# Shaping a nanobody against a ParE-like toxin domain

The target was a ParE-like toxin domain-containing protein from Pseudomonadaceae: MHTIQAILSSCPHQVSACHKAKALDIDQALHAGVPFTALGGKRVRCREGLLRFKLGSDWRLLYQLVATGYVPCALVSRQCFERELKRRRVIKAYNLQSQEKQA

The starting binder was a 125-residue nanobody: QVQLVESGGGSVQAGGSLRLSCAASGSLSSSKALGWFRQAPGKEREGVAALEVKDGGTYYADSVKGRFTVSLDNAKNTVYLQMNSLKPEDTALYYCAAIRLNPDEDDGDGITFYWGQGTQVTVSA

Predicted complex (target, then binder):
Amino acid sequence: MHTIQAILSSCPHQVSACHKAKALDIDQALHAGVPFTALGGKRVRCREGLLRFKLGSDWRLLYQLVATGYVPCALVSRQCFERELKRRRVIKAYNLQSQEKQA
Amino acid sequence: QVQLVESGGGSVQAGGSLRLSCAASGSLSSSKALGWFRQAPGKEREGVAALEVKDGGTYYADSVKGRFTVSLDNAKNTVYLQMNSLKPEDTALYYCAAIRLNPDEDDGDGITFYWGQGTQVTVSA
């Protein structure tokens, strides 16, 4: 299980101190029970339970919503995040197409 | 921009009560949420309580549930934290925060935290 401290210590060097501070603020608010929507978080459609928070235009902070609360997963660039979503959508479409052909 | 000033901190015996106030220079009603955070010496800051402005929903850390109450007085533009049944482990510097949407970011999803300077609460055994 990752902590926000572990995520920030291993995140890309280009992430500013300002953005790291915002990530900590979000994490502390989530653990006080503030709903992710009040913090600008959004569900990621192609990944069940995955939540995305914006840190400026260039960075995305990711959490997994589990039965026991919010678990930080990663801090990635916007480009990396968008590339992963596109890849996941293609895999999902391929799996549905394969299932239809077998039927 | 909003500026926040906490007050009401002090020293109290275990089992006592305190009420913290957080007065704001800008309207608190335009915020998404209002919160109280605390930092004990040698520890990381933690969230304590929060209020979602739109519907008045309140949220509490497990360690303070049933003892602390957050509220907003719109007429006074002030958020409060009522702290009852205080324990020595509640000793900390308490900060209020306003959580607002940053309208200049794409999609309107960005937020900004505005922080006060903090007020000290000390609970003696």
């Amino acid at each position: 299980m990752h902590t926000i401290q572990a995520i920030l210590s291993s995140c890309p060097h280009q992430v500013s101190a300002c953005h790291k501070a915002k990530a900590l603020d979000i994490d502390q608010a989530l653990h006080a029970g503030v709903p992710f929507t009040a913090l600008g978080g959004k569900r990621v459609r192609c990944r069940e339970g995955l939540l995305r928070f914006k840190l400026g235009s260039d960075w995305r902070l990711l959490y997994q919503l589990v039965a026991t609360g919010y678990v930080p997963c990663a801090l990635v660039s916007r480009q990396c995040f968008e590339r992963e979503l596109k890849r996941r959508r293609v895999i999902k479409a391929y799996n549905l197409q394969s299932q239809e052909k077998q039927a | 921009q909003v500026q926040l000033v906490e007050s009401g901190g002090g020293s109290v015996q275990a089992g006592g009560s305190l009420r913290l106030s957080c007065a704001a220079s800008g309207s608190l009603s335009s915020s998404k949420a209002l919160g109280w955070f605390r930092q004990a010496p040698g520890k990381e800051r933690e969230g304590v309580a929060a209020l979602e402005v739109k519907d008045g929903g309140t949220y509490y850390a497990d360690s303070v549930k049933g003892r602390f109450t957050v509220s907003l007085d719109n007429a006074k533009n002030t958020v409060y934290l009522q702290m009852n049944s205080l324990k020595p482990e509640d000793t900390a510097l308490y900060y209020c925060a306003a959580i607002r949407l940053n309208p200049d970011e794409d999609d309107g999803d960005g937020i900004t935290f505005y922080w006060g300077q903090g007020t000290q609460v000390t609970v003696s055994a």

The site combined a helical surface (target K22, D25, I26, Q28, A29, A38 and L39), a loop running from G33 to P35, and a positively charged patch formed by K42, R52 and K54. The nanobody met it with its framework and all three CDR loops.

All structures and binding effects here are model predictions, not experimental findings. Residues are numbered sequentially along each chain, not by an antibody scheme. Each trial was built on and compared with the best design so far, called the reference.

## Trial 1: E52V/Y59L/D107S

Introducing E52V/Y59L/D107S weakened predicted binding sharply. In the binder's CDR2, E52 had grazed target P35 and A38, while Y59 lay against G33 and P35. In CDR3, D107 had formed a salt bridge with target K54, which neutral serine cannot do. The variant had no reliable pose, and no single replacement could be blamed.

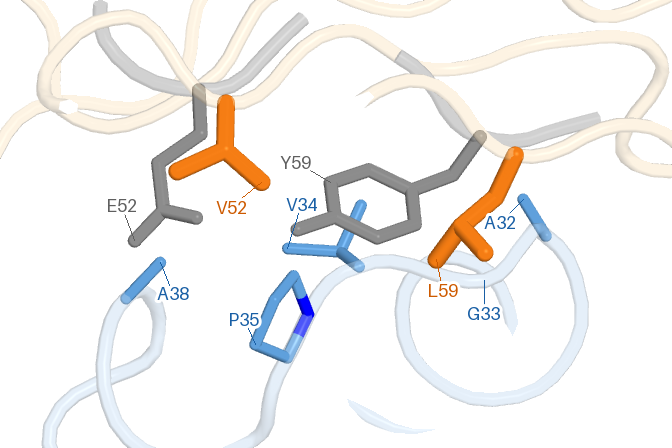
Y59L and E52V near target G33, P35 and A38, with old side chains gray, new ones orange and target residues blue. Each close-up shows one of several predicted models, with close polar atoms joined by dashes; a bond that most other predictions lack is treated as absent in the text.

## Trial 2: F113Y

Following F113Y, the target was predicted to be bound far worse than by the reference. The CDR3 phenylalanine had rested on target D25, I26 and A29. Tyrosine adds only a hydroxyl, yet the model could no longer place the binder confidently. This spot may lack room, or a hydrogen-bond partner, for a polar tip.

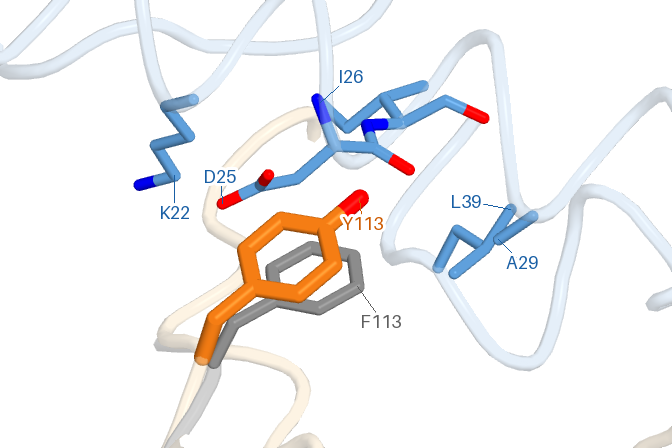
F113Y, overlaid on the earlier pose, near target D25, I26 and A29.

## Trial 3: I99L

Given I99L, the model expected greatly diminished binding. I99, in CDR3, had packed against target L39, and the variant yielded no dependable pose. Leucine is just as large and hydrophobic but branches farther from the backbone, so shape probably mattered here.

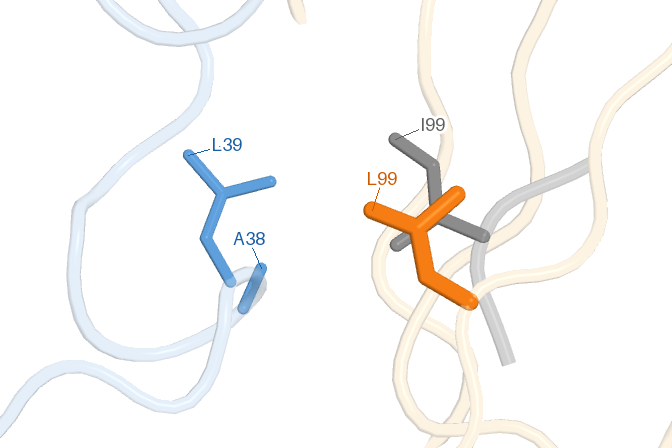
I99L beside target A38 and L39.

## Trial 4: F113A

For the F113A variant, predicted affinity fell steeply, and the pose became uncertain. A methyl group cannot cover target D25, I26 and A29 as the ring had, so the replacement likely left a gap in the interface.

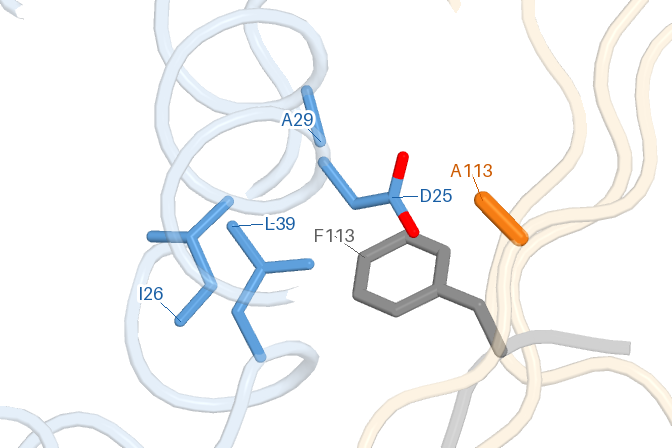
F113A with target D25, I26, A29 and L39.

## Trial 5: Y59E/F113R

The binder was altered by Y59E/F113R, and its modelled grip loosened drastically. Charged side chains replaced the rings that had lain on target G33 and P35 and on D25, I26 and A29. No convincing pose emerged. Burying charge against mostly nonpolar surfaces is costly, though either replacement could have been responsible.

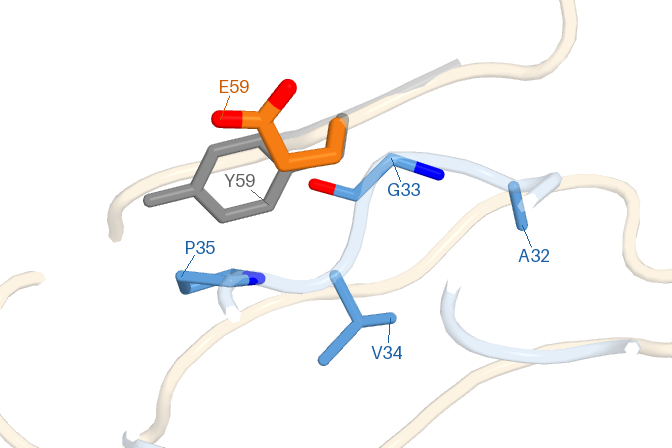
Y59E, overlaid on the earlier pose, beside target A32 through P35.

## Trial 6: E52M

With E52M introduced, predicted binding stayed about the same. Methionine settled against target P35 and A38, which the glutamate had only brushed. Binder F113 also reached target L39, while binder D109 stopped packing against K42. The added nonpolar contact brought no net benefit, and the starting design remained the reference.

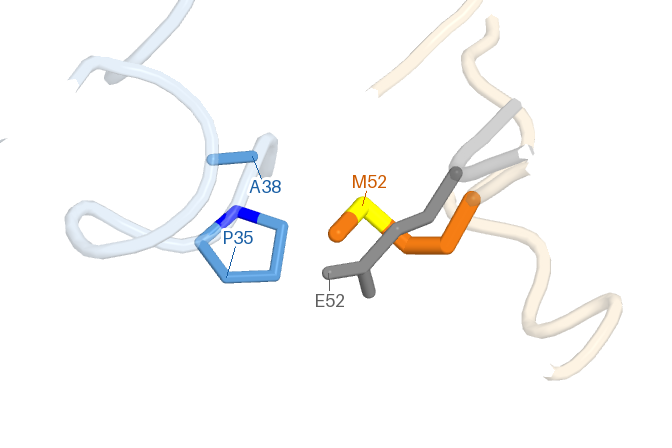
E52M next to target P35 and A38.

## Trial 7: G108D/G110L

Following G108D/G110L, the target was predicted to be bound better, and this variant became the reference. Neither CDR3 glycine had held a steady contact. L110 now leaned on target K54, whose long hydrocarbon stem suits a leucine, while D108 found no lasting partner.

Neighboring contacts shifted too. Binder L101 gained packing on target L39 and G40, and binder D104 formed a salt bridge with K54, as D109 lost its bridges to K42 and K54. Replacing flexible glycines may have settled the loop, but neither replacement was tested alone.

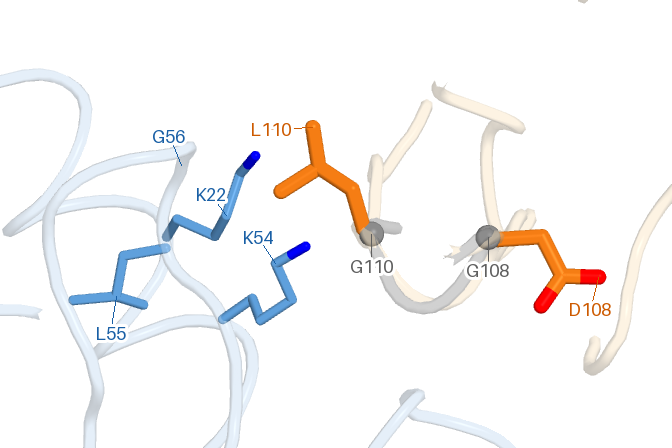
G110L and G108D with target K22, K54, L55 and G56.

## Trial 8: Y59L/D104E/L110K

Given Y59L/D104E/L110K, the model expected much poorer binding and offered no trustworthy pose. The replacements removed the ring lying along target G33, V34 and P35, lengthened an acid paired with target K54, and put a positive charge where leucine had touched that same lysine. Any of these could have hurt.

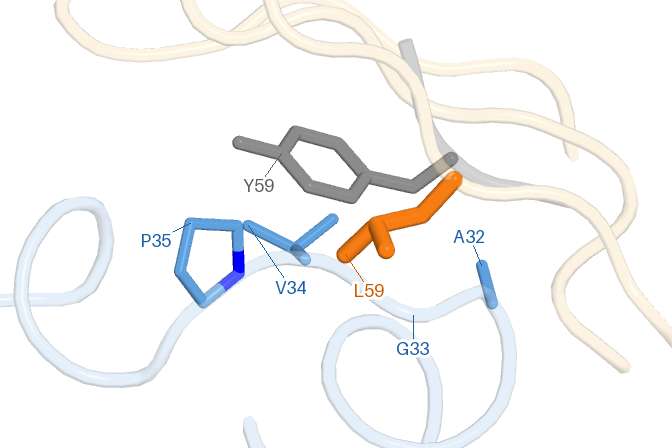
Y59L, overlaid on the earlier pose, near target G33, V34 and P35.

## Trial 9: Y59W

For the Y59W variant, predicted affinity dropped far below the reference, with no well-defined pose. Being aromatic was evidently not enough at this CDR2 position. Tyrosine's shape may have matched the target's G33 to P35 loop in a way that the bulkier tryptophan could not.

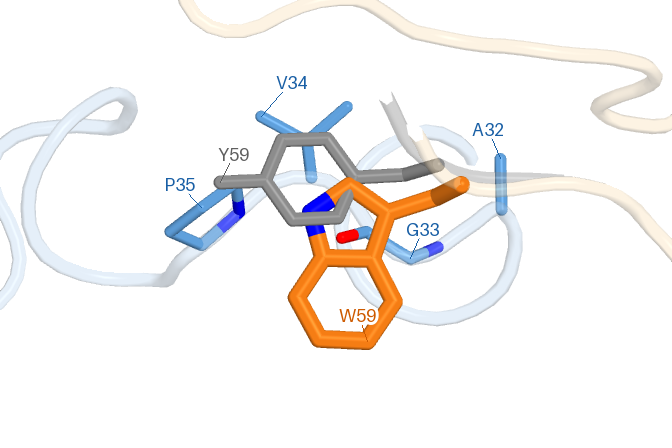
Y59W beside target A32, G33, V34 and P35.

## Trial 10: I111V

The binder was altered by I111V, and its predicted grip tightened greatly, making this the new reference. Valine kept the isoleucine's backbone hydrogen bond to target K22 and its packing on K22, I26 and L39. The only addition was binder L101 reaching target A38. Losing a carbon may have let CDR3 sit more snugly, but the contacts hardly explained so large a gain.

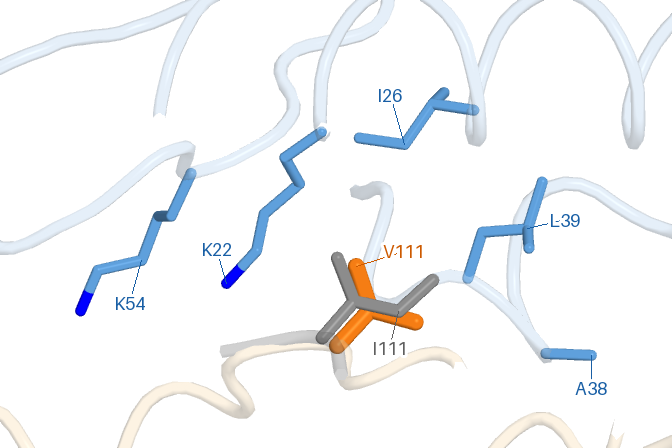
I111V among target K22, I26, A38, L39 and K54.

## Trial 11: K32D/D55S/D109Y

Introducing K32D/D55S/D109Y weakened predicted binding severely. K32, in CDR1, had packed on target A38, D109 had skimmed G40 and K54, and D55 had no steady partner. The binder now adopted a different pose, with Y109 against target L85 and K86, D32 grazing K86, and S55 still free. These new contacts evidently did not make up for the original arrangement.

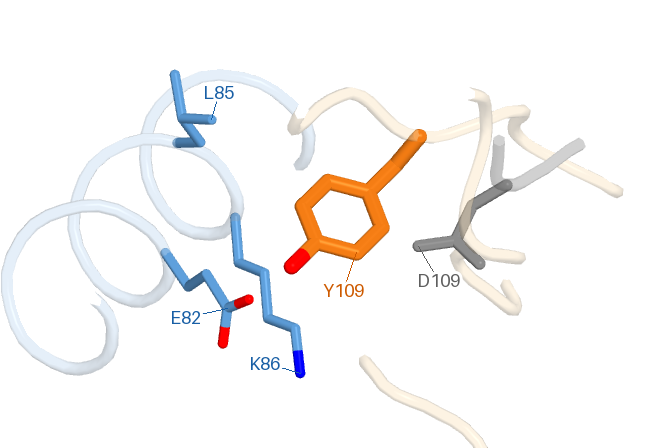
D109Y near target E82, L85 and K86, with the old binder overlaid on the new pose.

## Trial 12: I99F/D106N/D109T

Following I99F/D106N/D109T, the target was predicted to be bound less well. F99 reached beyond target L39 to A29 and V34, but binder V111 lost its packing on K22. Neutral N106 gave up the aspartate's salt bridge to target K54, and T109 remained marginal. The lost charge pair or crowding by the ring may have outweighed the wider contact.

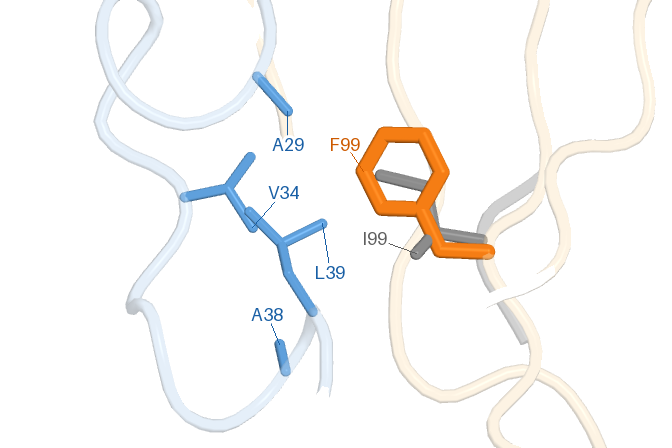
I99F with target A29, V34, A38 and L39.

## Trial 13: D55S

Given D55S, the model expected essentially unaltered binding. Neither side chain at this CDR2 position touched the target consistently. That suggested the damage in trial 11 came from K32D, D109Y or the combination.

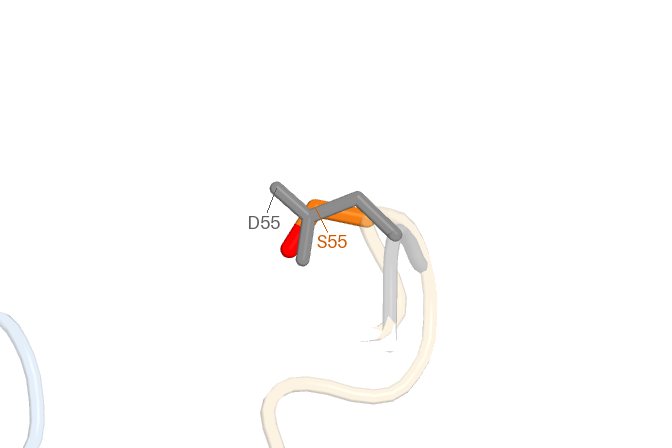
D55S, with no target residue close enough to be drawn.

## Trial 14: A33V

For the A33V variant, predicted affinity stayed level. In CDR1, valine packed against target V34, which alanine had only just reached. The hydrophobic pairing was tolerated, but the reference did not change.

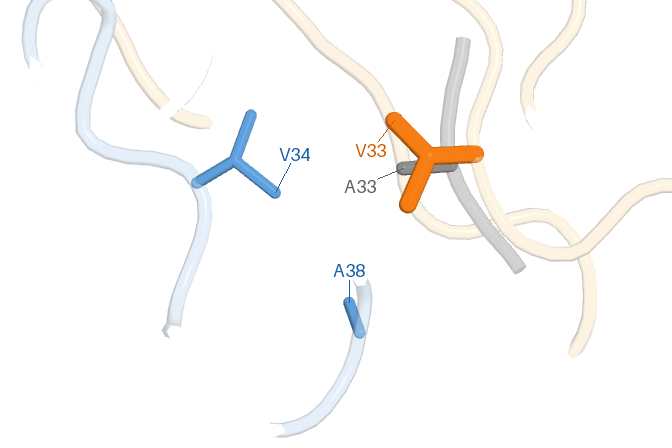
A33V beside target V34 and A38.

## Trial 15: D109L

The binder was altered by D109L, and its modelled grip remained much as it was. The aspartate had only fleeting contact with target G40 and K54, and leucine merely grazed G40. Since the CDR3 contacts shifted in trial 7, this charge had apparently become dispensable.

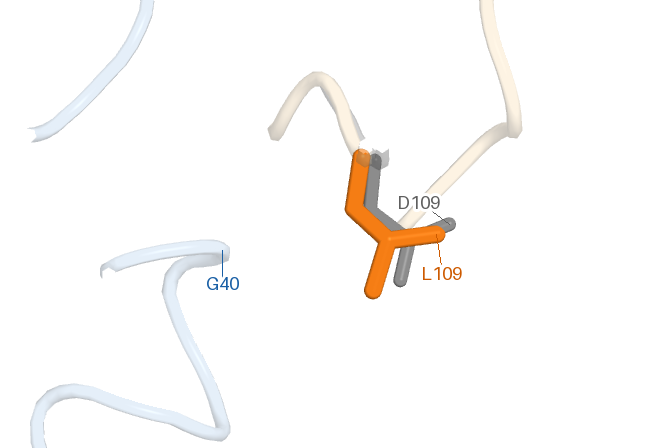
D109L near target G40.

## Trial 16: E52I/L101Y/L110F

With E52I/L101Y/L110F introduced, predicted binding weakened greatly. I52 kept the contact with target P35, and F110 traded L55 for G56 and S57 while staying on K54. Y101, however, lost the leucine's hold on target A38, L39 and G40, and binder V111 stopped packing on K22 and I26. New salt bridges from binder D107 and D109 to K54 did not compensate. The larger rings may have pried CDR3 off the hydrophobic surface.

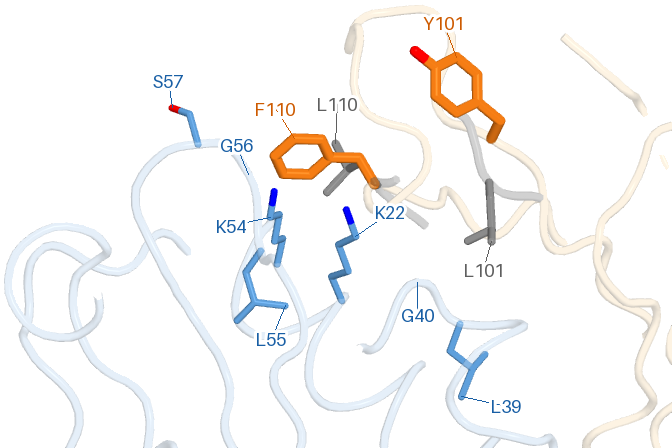
L110F and L101Y with target K22, L39, G40 and K54 through S57.

## Trial 17: A50L/I99L

Following A50L/I99L, the target was predicted to be bound worse than by the reference. In CDR2, L50 made fuller contact with target V34 than alanine had, but L99 kept only a faint touch on L39. Framework R45 lost its hydrogen bond and packing with target Q28, and binder L101 left A38. Binder D107 and D109 gained bridges to K54, again without rescuing the design. The result was consistent with trial 3, though A50L may have contributed.

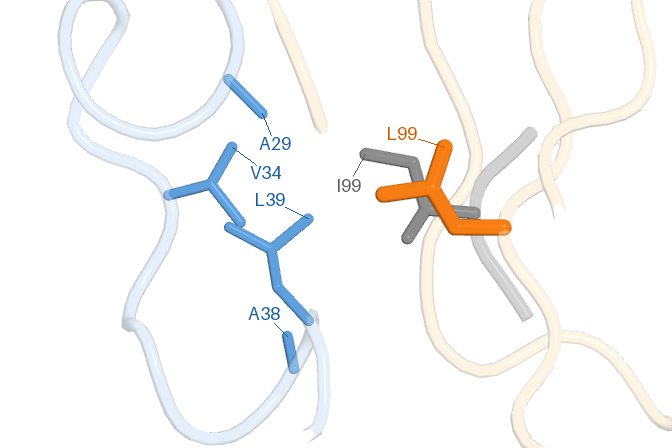
I99L near target A29, V34, A38 and L39.

## Trial 18: A33V/G57S/D107G

Given A33V/G57S/D107G, the model expected improved binding, and the variant became the reference. V33 packed on target V34, while CDR2 position 57 stayed out of contact. G107 brushed target K42, replacing an aspartate with no steady partner, and neighboring D108 gained a salt bridge to K54. Glycine may have let the loop turn that acid toward the target. A33V alone had been neutral, so the gain probably needed at least one of the other replacements.

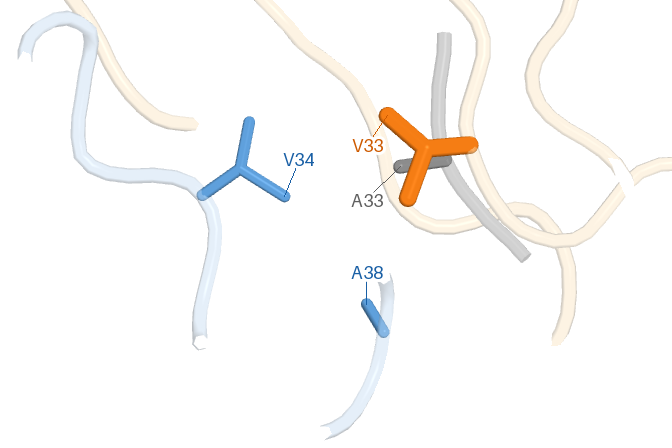
A33V with target V34 and A38.

## Trial 19: F113N

For the F113N variant, predicted affinity fell dramatically, and no credible pose remained. Small, polar asparagine was presumably a poor substitute for the flat hydrophobic face that had covered target D25, I26 and A29.

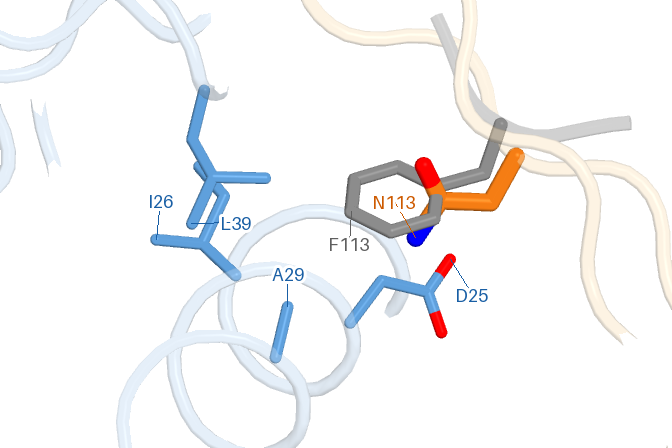
F113N among target D25, I26, A29 and L39.

## The final design

The best design overall came from trial 18 and carried A33V/G57S/D107G/G108D/G110L/I111V. It had a confidently modelled interface and was predicted to bind far better than the starting nanobody.

Its sequence was: QVQLVESGGGSVQAGGSLRLSCAASGSLSSSKVLGWFRQAPGKEREGVAALEVKDGSTYYADSVKGRFTVSLDNAKNTVYLQMNSLKPEDTALYYCAAIRLNPDEDGDDLVTFYWGQGTQVTVSA

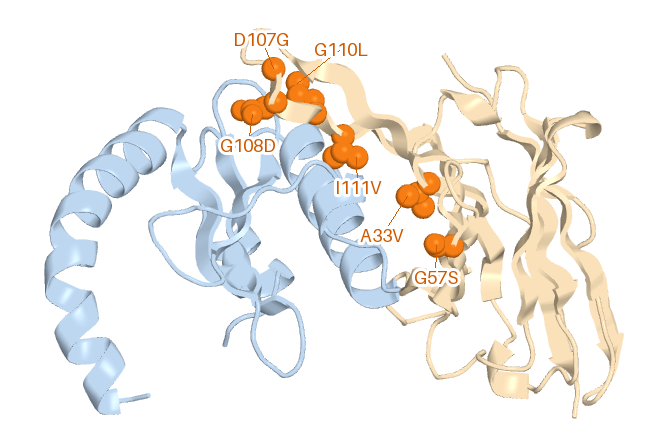
The final complex, with the target pale blue, the binder pale orange and side chains that differ from the start as orange spheres.

## What this target wants from a binder

The predictions favored closely fitted hydrophobic side chains over the target's helical surface. That meant binder F113 on target D25, I26 and A29, V111 on K22, I26 and L39, I99 on L39, and L101 on A38 and L39. Beside them, binder Y59 covered target G33 and P35. Even conservative replacements at 59, 99 and 113 were penalized, while at 111 valine was strongly preferred to isoleucine.

At the basic patch, the favored design placed aspartates at binder positions 104, 106 and 108. All paired with target K54, D108 also reached K42 and R52, and L110 lay against K54. In the framework, R45 and W115 made polar contacts with target D25, and F37 and R45 met Q28, although none of these was varied.

The predictions argued against replacing F113 or Y59, enlarging 101 and 110 together, or trading hydrophobic fit for extra salt bridges. Binder positions 33, 52, 55 and, once CDR3 had shifted, 109 each accepted a single replacement with little effect, so more contact at the margins was not by itself a route to better predicted binding.